The target is a WGR domain-containing protein from Gammaproteobacteria: MIVRWENEHDYYLAHLHQDMFGDWVLTRVWGQIGTQFGGIKHTLVSSLDEASILLDDIRHIQESRGMHKVLEADALESLPEPVRAQLQRELPF

The starting binder is a nanobody, numbered sequentially along its chain: QVQLQESGGGLVQAGGSLRLSCTTSGFDSNIIAVSWFRQAPGEEREFVGRIIIRSGYTRYADSVKGRFTISRDNAKNTFYLQMNSLKTEDTAVYYCAADELGGSPDYWGQGTQVTVSS

This is the structural model for those sequences.
Amino acid sequence: MIVRWENEHDYYLAHLHQDMFGDWVLTRVWGQIGTQFGGIKHTLVSSLDEASILLDDIRHIQESRGMHKVLEADALESLPEPVRAQLQRELPF
Amino acid sequence: QVQLQESGGGLVQAGGSLRLSCTTSGFDSNIIAVSWFRQAPGEEREFVGRIIIRSGYTRYADSVKGRFTISRDNAKNTFYLQMNSLKTEDTAVYYCAADELGGSPDYWGQGTQVTVSS
């Protein structure tokens, strides 16, 4: 699962994925739109239920900051190529 | 400025109980969770449990599940770790930490020593 919020200048992205050991990881990325300027944080989560609760809290905070959802997909691979190319220019991995 | 400070550590007999406090200041709406960790001498820091602030959802490490409980007192800006049925392997320095949305690395307290004697 991948979700992105934006305002006029900034983005916040949350990516729920499994690592090479099969553990669930919530990766959070933020910064200025169209740049690599920003930060990244990884959190191990014990279950998809915990991930859903964290993502709901993140959504609530983003909305209170005036951010709006611009993207939601089940996986990074399911995104259209222009969207993936833009994300790759911003993401530090 | 976000700050956390642990207190309530001490010496306790095996089978006993102890309540740790994590007193916070400077928390804003961007702090989404508070976690407890512990570290015994020569060991890596170990996750103990987490509370997600908005929902009150709690999660515990298997080693403490059913024995430890995290709670919050909103009026005192304090999070608690209630530790029951203590074992000698629970001996460690206990830390609380705050997860800030989009911010720096997590904020940490200085730690409080818990010693469980047989």

Nothing here is measured in a lab: every structure and every outcome is a computed prediction.

Problem: The first step is the swap Arg54Ser in the binder's CDR2. Arg54 forms salt bridges with the target's Asp56 and Asp57, rests against Asp57 and His60, and hydrogen-bonds to His60. Is the variant predicted to bind more tightly than the starting design?

Solution: No, the prediction is less tightly. The variant cannot be placed reliably on the target. Serine is probably too short to replace arginine along this acidic helix, and it has no charge to offer. The starting design remains the current lead.

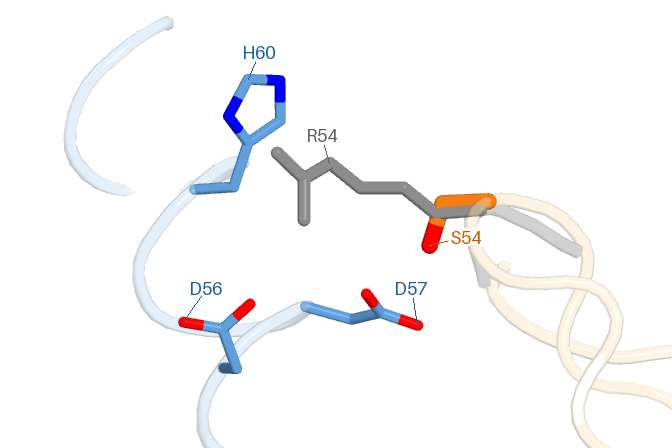
Arg54Ser laid onto the earlier pose, with the old side chain in gray, the new one in orange, and target residues Asp56, Asp57 and His60 in blue. Only one of the repeated predictions is pictured each time, with dashes for its possible hydrogen bonds; the text counts only contacts that most of the models share.

Problem: In the binder's CDR3, Leu101 nestles against the target's Tyr12, Ile58 and Ile61. Would the Leu101Ile variant be expected to bind more weakly than the current lead, or more strongly?

Solution: More strongly, by prediction. Isoleucine meets the same residues, so its branch near the backbone may fit this hydrophobic patch better or steady the loop. This variant becomes the current lead.

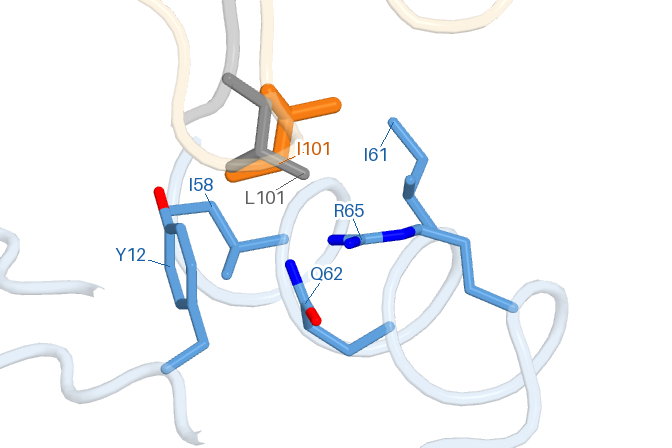
Leu101Ile among target residues Tyr12, Ile58, Ile61, Gln62 and Arg65.

Problem: Ser29, in the binder's CDR1, only grazes the target's Ile61. What is the predicted effect of Ser29Phe on binding?

Solution: Neutral. The ring does settle against Ile61, but the extra contact seems to add little. Ser29 stays.

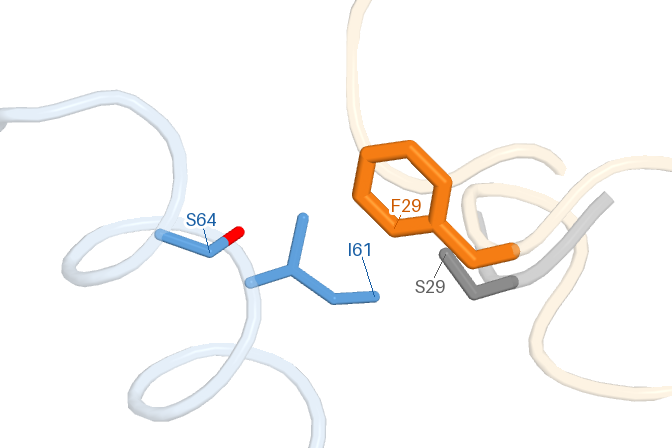
Ser29Phe beside target residues Ile61 and Ser64.

Problem: Pro105, in the binder's CDR3, has no lasting contact with the target. Is Pro105Asn likely to hurt the interaction?

Solution: No, the predicted interaction stays about the same. Asparagine finds no steady partner either. The binder's Gly103 gains a backbone hydrogen bond to the target's Lys41 without evident benefit, and the swap is set aside.

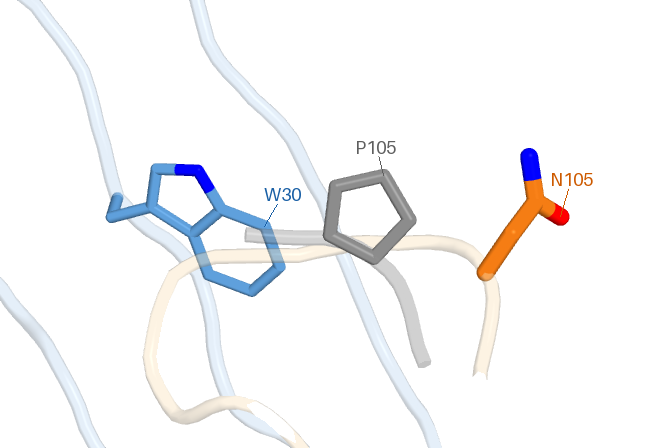
Pro105Asn with the target's Trp30.

Problem: Gly103, also in the binder's CDR3, brushes the target's Trp30. Does the Gly103Arg variant bind more tightly than the current lead in the model?

Solution: Yes, it is predicted to bind far more tightly. Arg103 makes a backbone hydrogen bond to the target's Lys41, while the binder's Ser104 now lies against the target's Trp30 and hydrogen-bonds to the backbone of its Ile40. Replacing a flexible glycine may settle the loop along the target's strands, and the positive charge may contribute too. Gly103Arg joins Leu101Ile in the current lead.

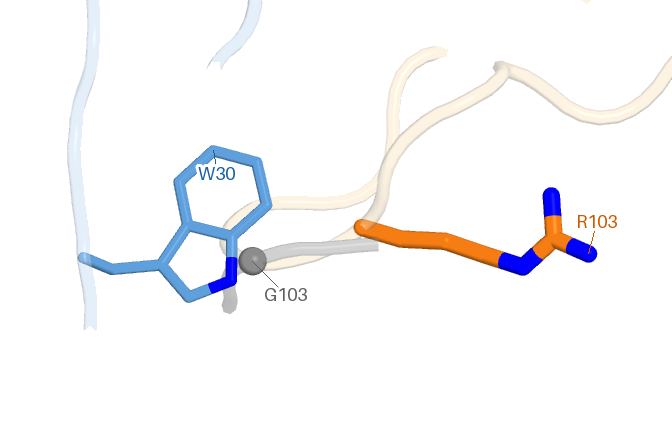
Gly103Arg near the target's Trp30, with the old binder laid onto the new pose.

Problem: Arg50, in the binder's CDR2, forms a salt bridge with the target's Glu50 and hydrogen-bonds to the backbone of the target's Leu44. Would Arg50Ser make predicted binding weaker or stronger?

Solution: Much weaker, most likely. Serine holds no steady contact, and the binder's Arg59 also loses its hydrogen bond and packing with the target's Ser46. The long, charged arginine appears to anchor this whole side of the interface, and it stays.

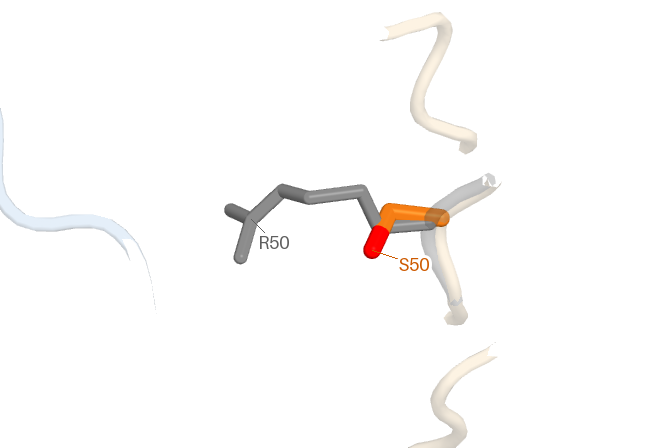
Arg50Ser, with the old binder laid onto the new pose and no target residue close enough to draw.

Problem: The binder's Ile52, in CDR2, sits against Ile53 and Leu54 on a target helix. What is the computed effect of Ile52Leu?

Solution: Neutral. Leucine covers the same pair, and the binder's Ile32 gains contact with the target's Ile61. Either hydrophobic shape seems to serve here, so the current lead keeps Ile52.

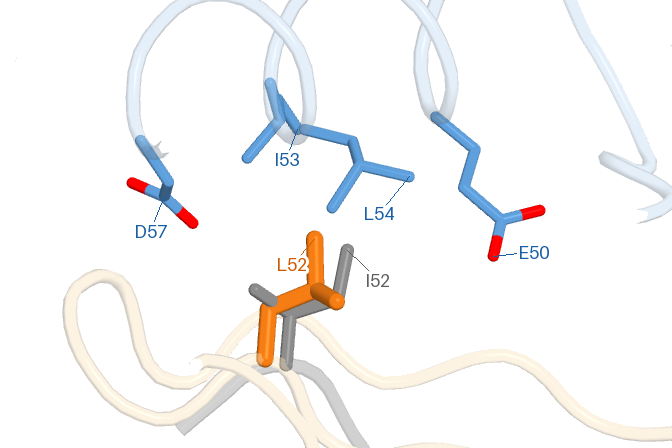
Ile52Leu facing target residues Glu50, Ile53, Leu54 and Asp57.

Problem: Glu100, in the binder's CDR3, makes a backbone hydrogen bond to the target's Lys41. Could you say whether Glu100His is likely to hurt the interaction?

Solution: No, the modelled interaction is about unchanged. Histidine keeps the same bond, which plausibly depends little on the side chain. The swap is not carried forward, although the binder's Ile101 adds a backbone hydrogen bond to the target's Tyr12.

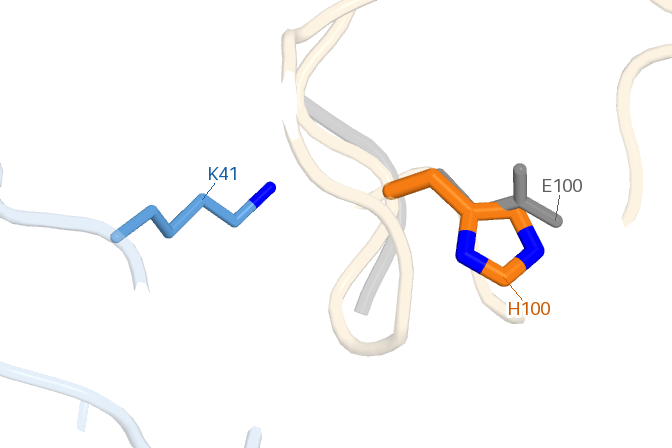
Glu100His next to the target's Lys41.

Problem: Tyr57, in the binder's CDR2, leans on the target's Glu50 and Ile53. Is the Tyr57His variant expected to bind more tightly than the current lead?

Solution: No, it is expected to bind less tightly. Histidine touches the same residues, so the contacts alone do not explain the loss. Perhaps its smaller, more polar ring covers them less well. Tyr57 is retained.

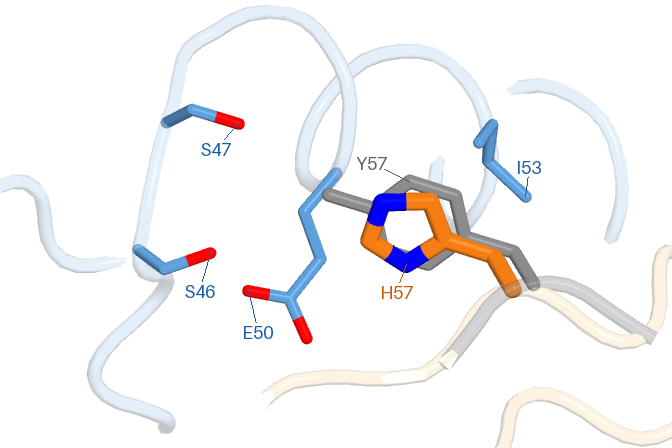
Tyr57His with target residues Ser46, Ser47, Glu50 and Ile53.

Problem: The binder's Ile32, in CDR1, makes only light contact with the target's Arg28, Leu54, Asp57 and Ile61. Would Ile32Asn leave modelled binding weaker or stronger?

Solution: Far weaker, the model suggests, and no dependable binding arrangement emerges. Such light contacts hardly account for so large a loss. Isoleucine may complete a hydrophobic surface or support the neighbouring loops in a way polar asparagine cannot. The current lead is unchanged.

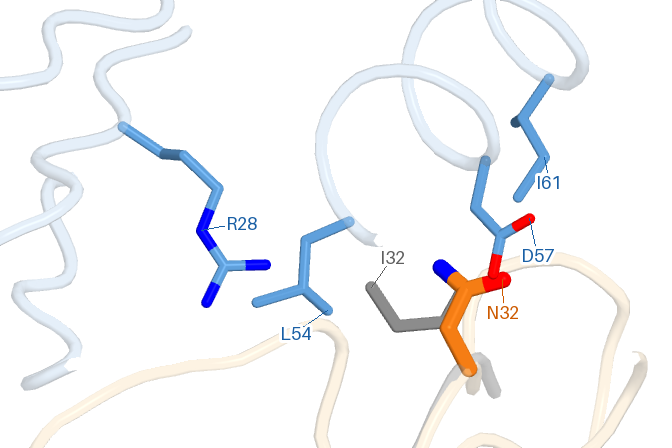
Ile32Asn laid onto the earlier pose, among target residues Arg28, Leu54, Asp57 and Ile61.

Problem: Arg59, in the binder's CDR2, hydrogen-bonds to the target's Ser46 and Leu44 backbone, presses against Ser46 and Glu50, and forms a salt bridge with Glu50. What is the predicted effect of Arg59Gly?

Solution: Positive. Glycine scarcely reaches Ser46 and Glu50, but the binder's Tyr57 gains a hydrogen bond to the target's Ser47. Removing a bulky side chain may let its neighbours sit better, outweighing the bonds given up. The current lead now carries Arg59Gly/Leu101Ile/Gly103Arg.

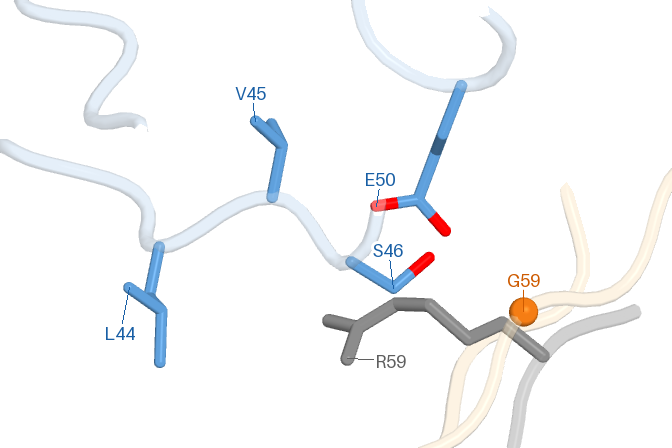
Arg59Gly beside target residues Leu44, Val45, Ser46 and Glu50.

Problem: This step returns to the binder's Arg50, still paired with the target's Glu50 and bonded to its Leu44 backbone. Is Arg50Gln likely to hurt the interaction?

Solution: Yes, it is predicted to hurt badly, and the variant's placement becomes uncertain. Glutamine can donate hydrogen bonds, but like serine it lacks arginine's charge and reach, which this site seems to need. Arg50 stays.

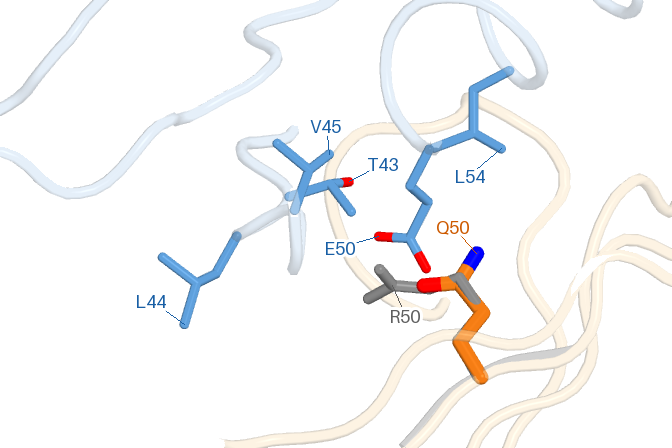
Arg50Gln laid onto the earlier pose, with target residues Thr43, Leu44, Val45, Glu50 and Leu54.

Problem: The binder's Arg103 contacts the target's Lys41 through a backbone hydrogen bond. Is the Arg103Met variant predicted to bind more tightly than the current lead?

Solution: No, the prediction is far less tightly. Methionine rests on the target's Trp30, and the bond to Lys41 is gone. A long side chain is apparently not enough: a hydrophobic one may draw the loop out of position, or the charge itself may be missed. The current lead keeps arginine.

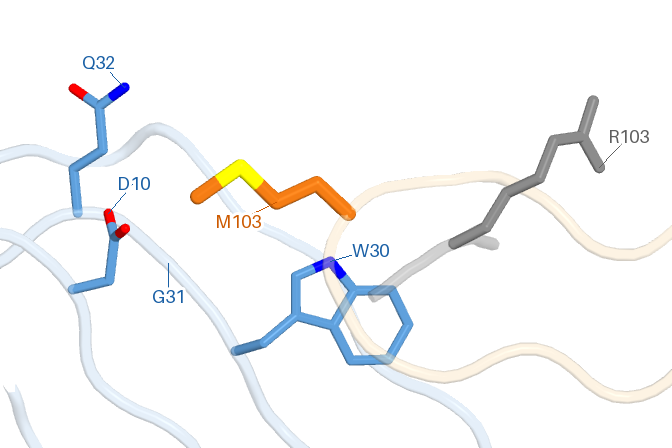
Arg103Met with target residues Asp10, Trp30, Gly31 and Gln32, the old binder laid onto the new pose.

Problem: The binder's Gly59 lies just within reach of the target's Ser46 and Glu50. Would Gly59His make computed binding weaker or stronger?

Solution: Weaker, most likely. Histidine presses on both residues and hydrogen-bonds to Glu50, but the bond between the binder's Tyr57 and the target's Ser47 disappears. As with arginine, bulk here seems to cost more than its contacts return. Glycine remains.

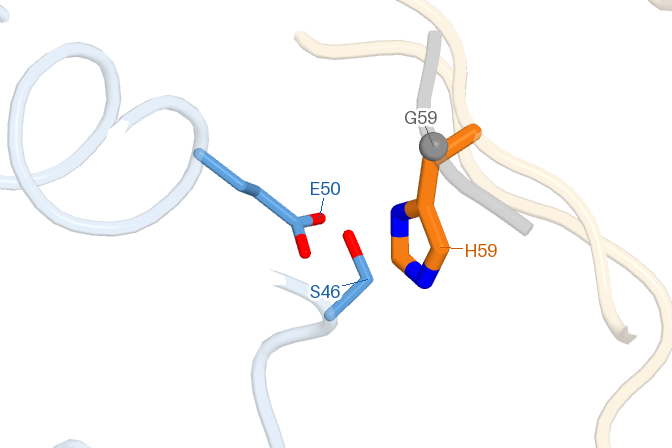
Gly59His beside target residues Ser46 and Glu50.

Problem: Back in CDR1, the binder's Ser29 still just skims the target's Ile61. What verdict describes the predicted effect of Ser29Lys?

Solution: Negative, and strongly so. The model finds no trustworthy placement for this variant. Since bulky phenylalanine is tolerated, charge is a likelier cause than size, perhaps through repulsion from the target's nearby Arg65. The swap is dropped.

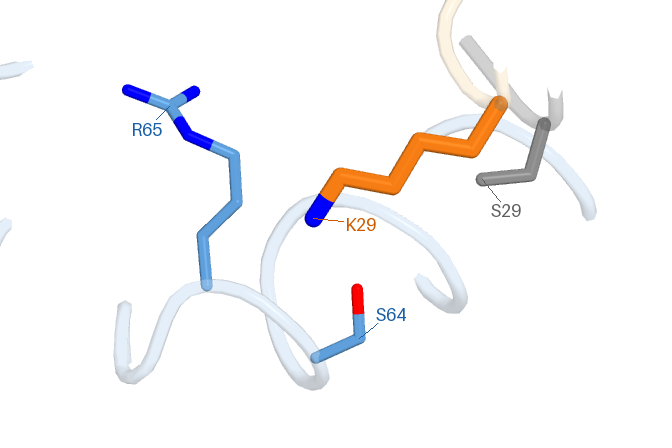
Ser29Lys laid onto the earlier pose, near target residues Ser64 and Arg65.

Problem: Consider again the binder's Arg103 and its backbone hydrogen bond to the target's Lys41. Would you expect Arg103Lys to hurt the interaction?

Solution: No, predicted binding stays about the same, and lysine preserves the bond. With glycine and methionine both faring much worse, a positive side chain looks like the useful feature, although no salt bridge appears to explain why. Arg103 stays in the current lead.

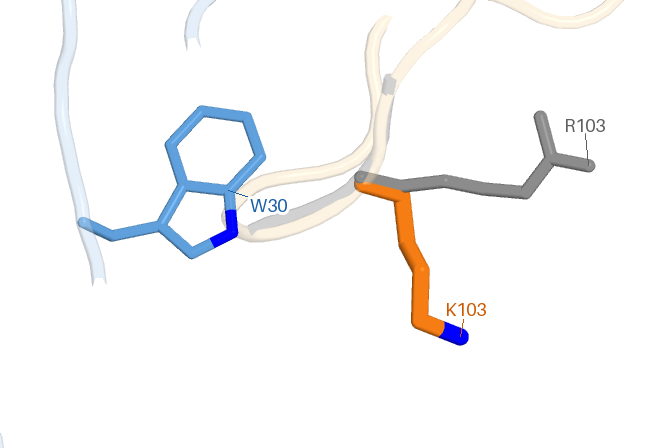
Arg103Lys near the target's Trp30.

Problem: The binder's Ile101 fits against the target's Tyr12, Ile58 and Ile61. Is the Ile101Val variant modelled to bind more tightly than the current lead?

Solution: No, it is modelled to bind about as tightly. Valine keeps Tyr12 and Ile61 but no longer reaches Ile58. Valine and isoleucine both branch at the beta carbon, unlike leucine, so that shape may matter more than reach. Isoleucine is kept.

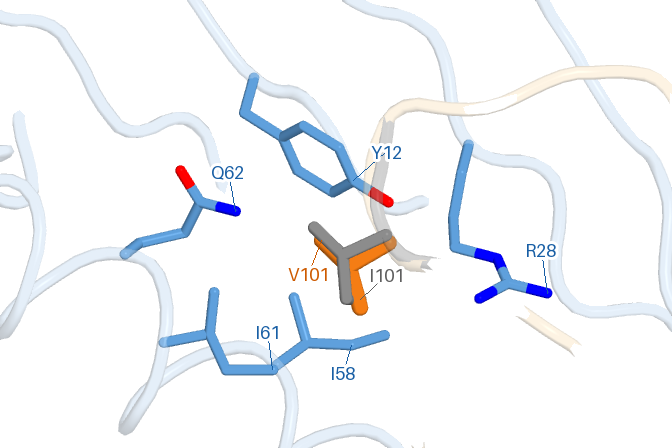
Ile101Val among target residues Tyr12, Arg28, Ile58, Ile61 and Gln62.

The best design of the series is Arg59Gly/Leu101Ile/Gly103Arg, which has a confidently modelled interface and is predicted to bind far better than the start: QVQLQESGGGLVQAGGSLRLSCTTSGFDSNIIAVSWFRQAPGEEREFVGRIIIRSGYTGYADSVKGRFTISRDNAKNTFYLQMNSLKTEDTAVYYCAADEIGRSPDYWGQGTQVTVSS

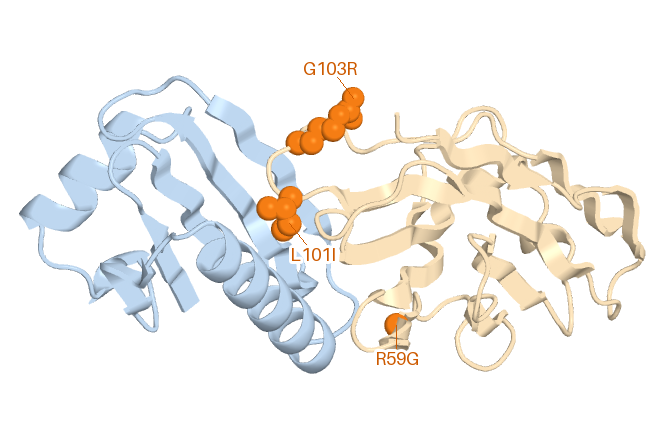
The whole final complex, with the target in pale blue, the binder in pale orange, and the side chains that differ from the start as orange spheres.

Along the target's helical surface, the predictions favor a binder with arginine at 50, reaching the target's Glu50 and Leu44 backbone, and arginine at 54, lying against its Asp57 and His60. Between them, they favor isoleucine or leucine at binder position 52 and tyrosine at 57, both covering the target's Ile53, with glycine at 59 apparently leaving room.

In CDR3, they favor a beta-branched hydrophobic residue at 101 against the target's Tyr12 and Ile61, and arginine or lysine at 103. The loop's backbone bonds to the target's Trp30 and Lys41, with the binder's Ser104 adding contacts to Trp30 and Ile40. The binder's Asp99 pairs with the target's Arg28 and Lys41, and the binder's Asp106 also pairs with Lys41, though no step tests either aspartate.

On the binder, the predictions argue against shortening and neutralizing Arg50 or Arg54, and against lysine at 29, asparagine in place of Ile32, histidine at 57, bulk at 59 and methionine at 103.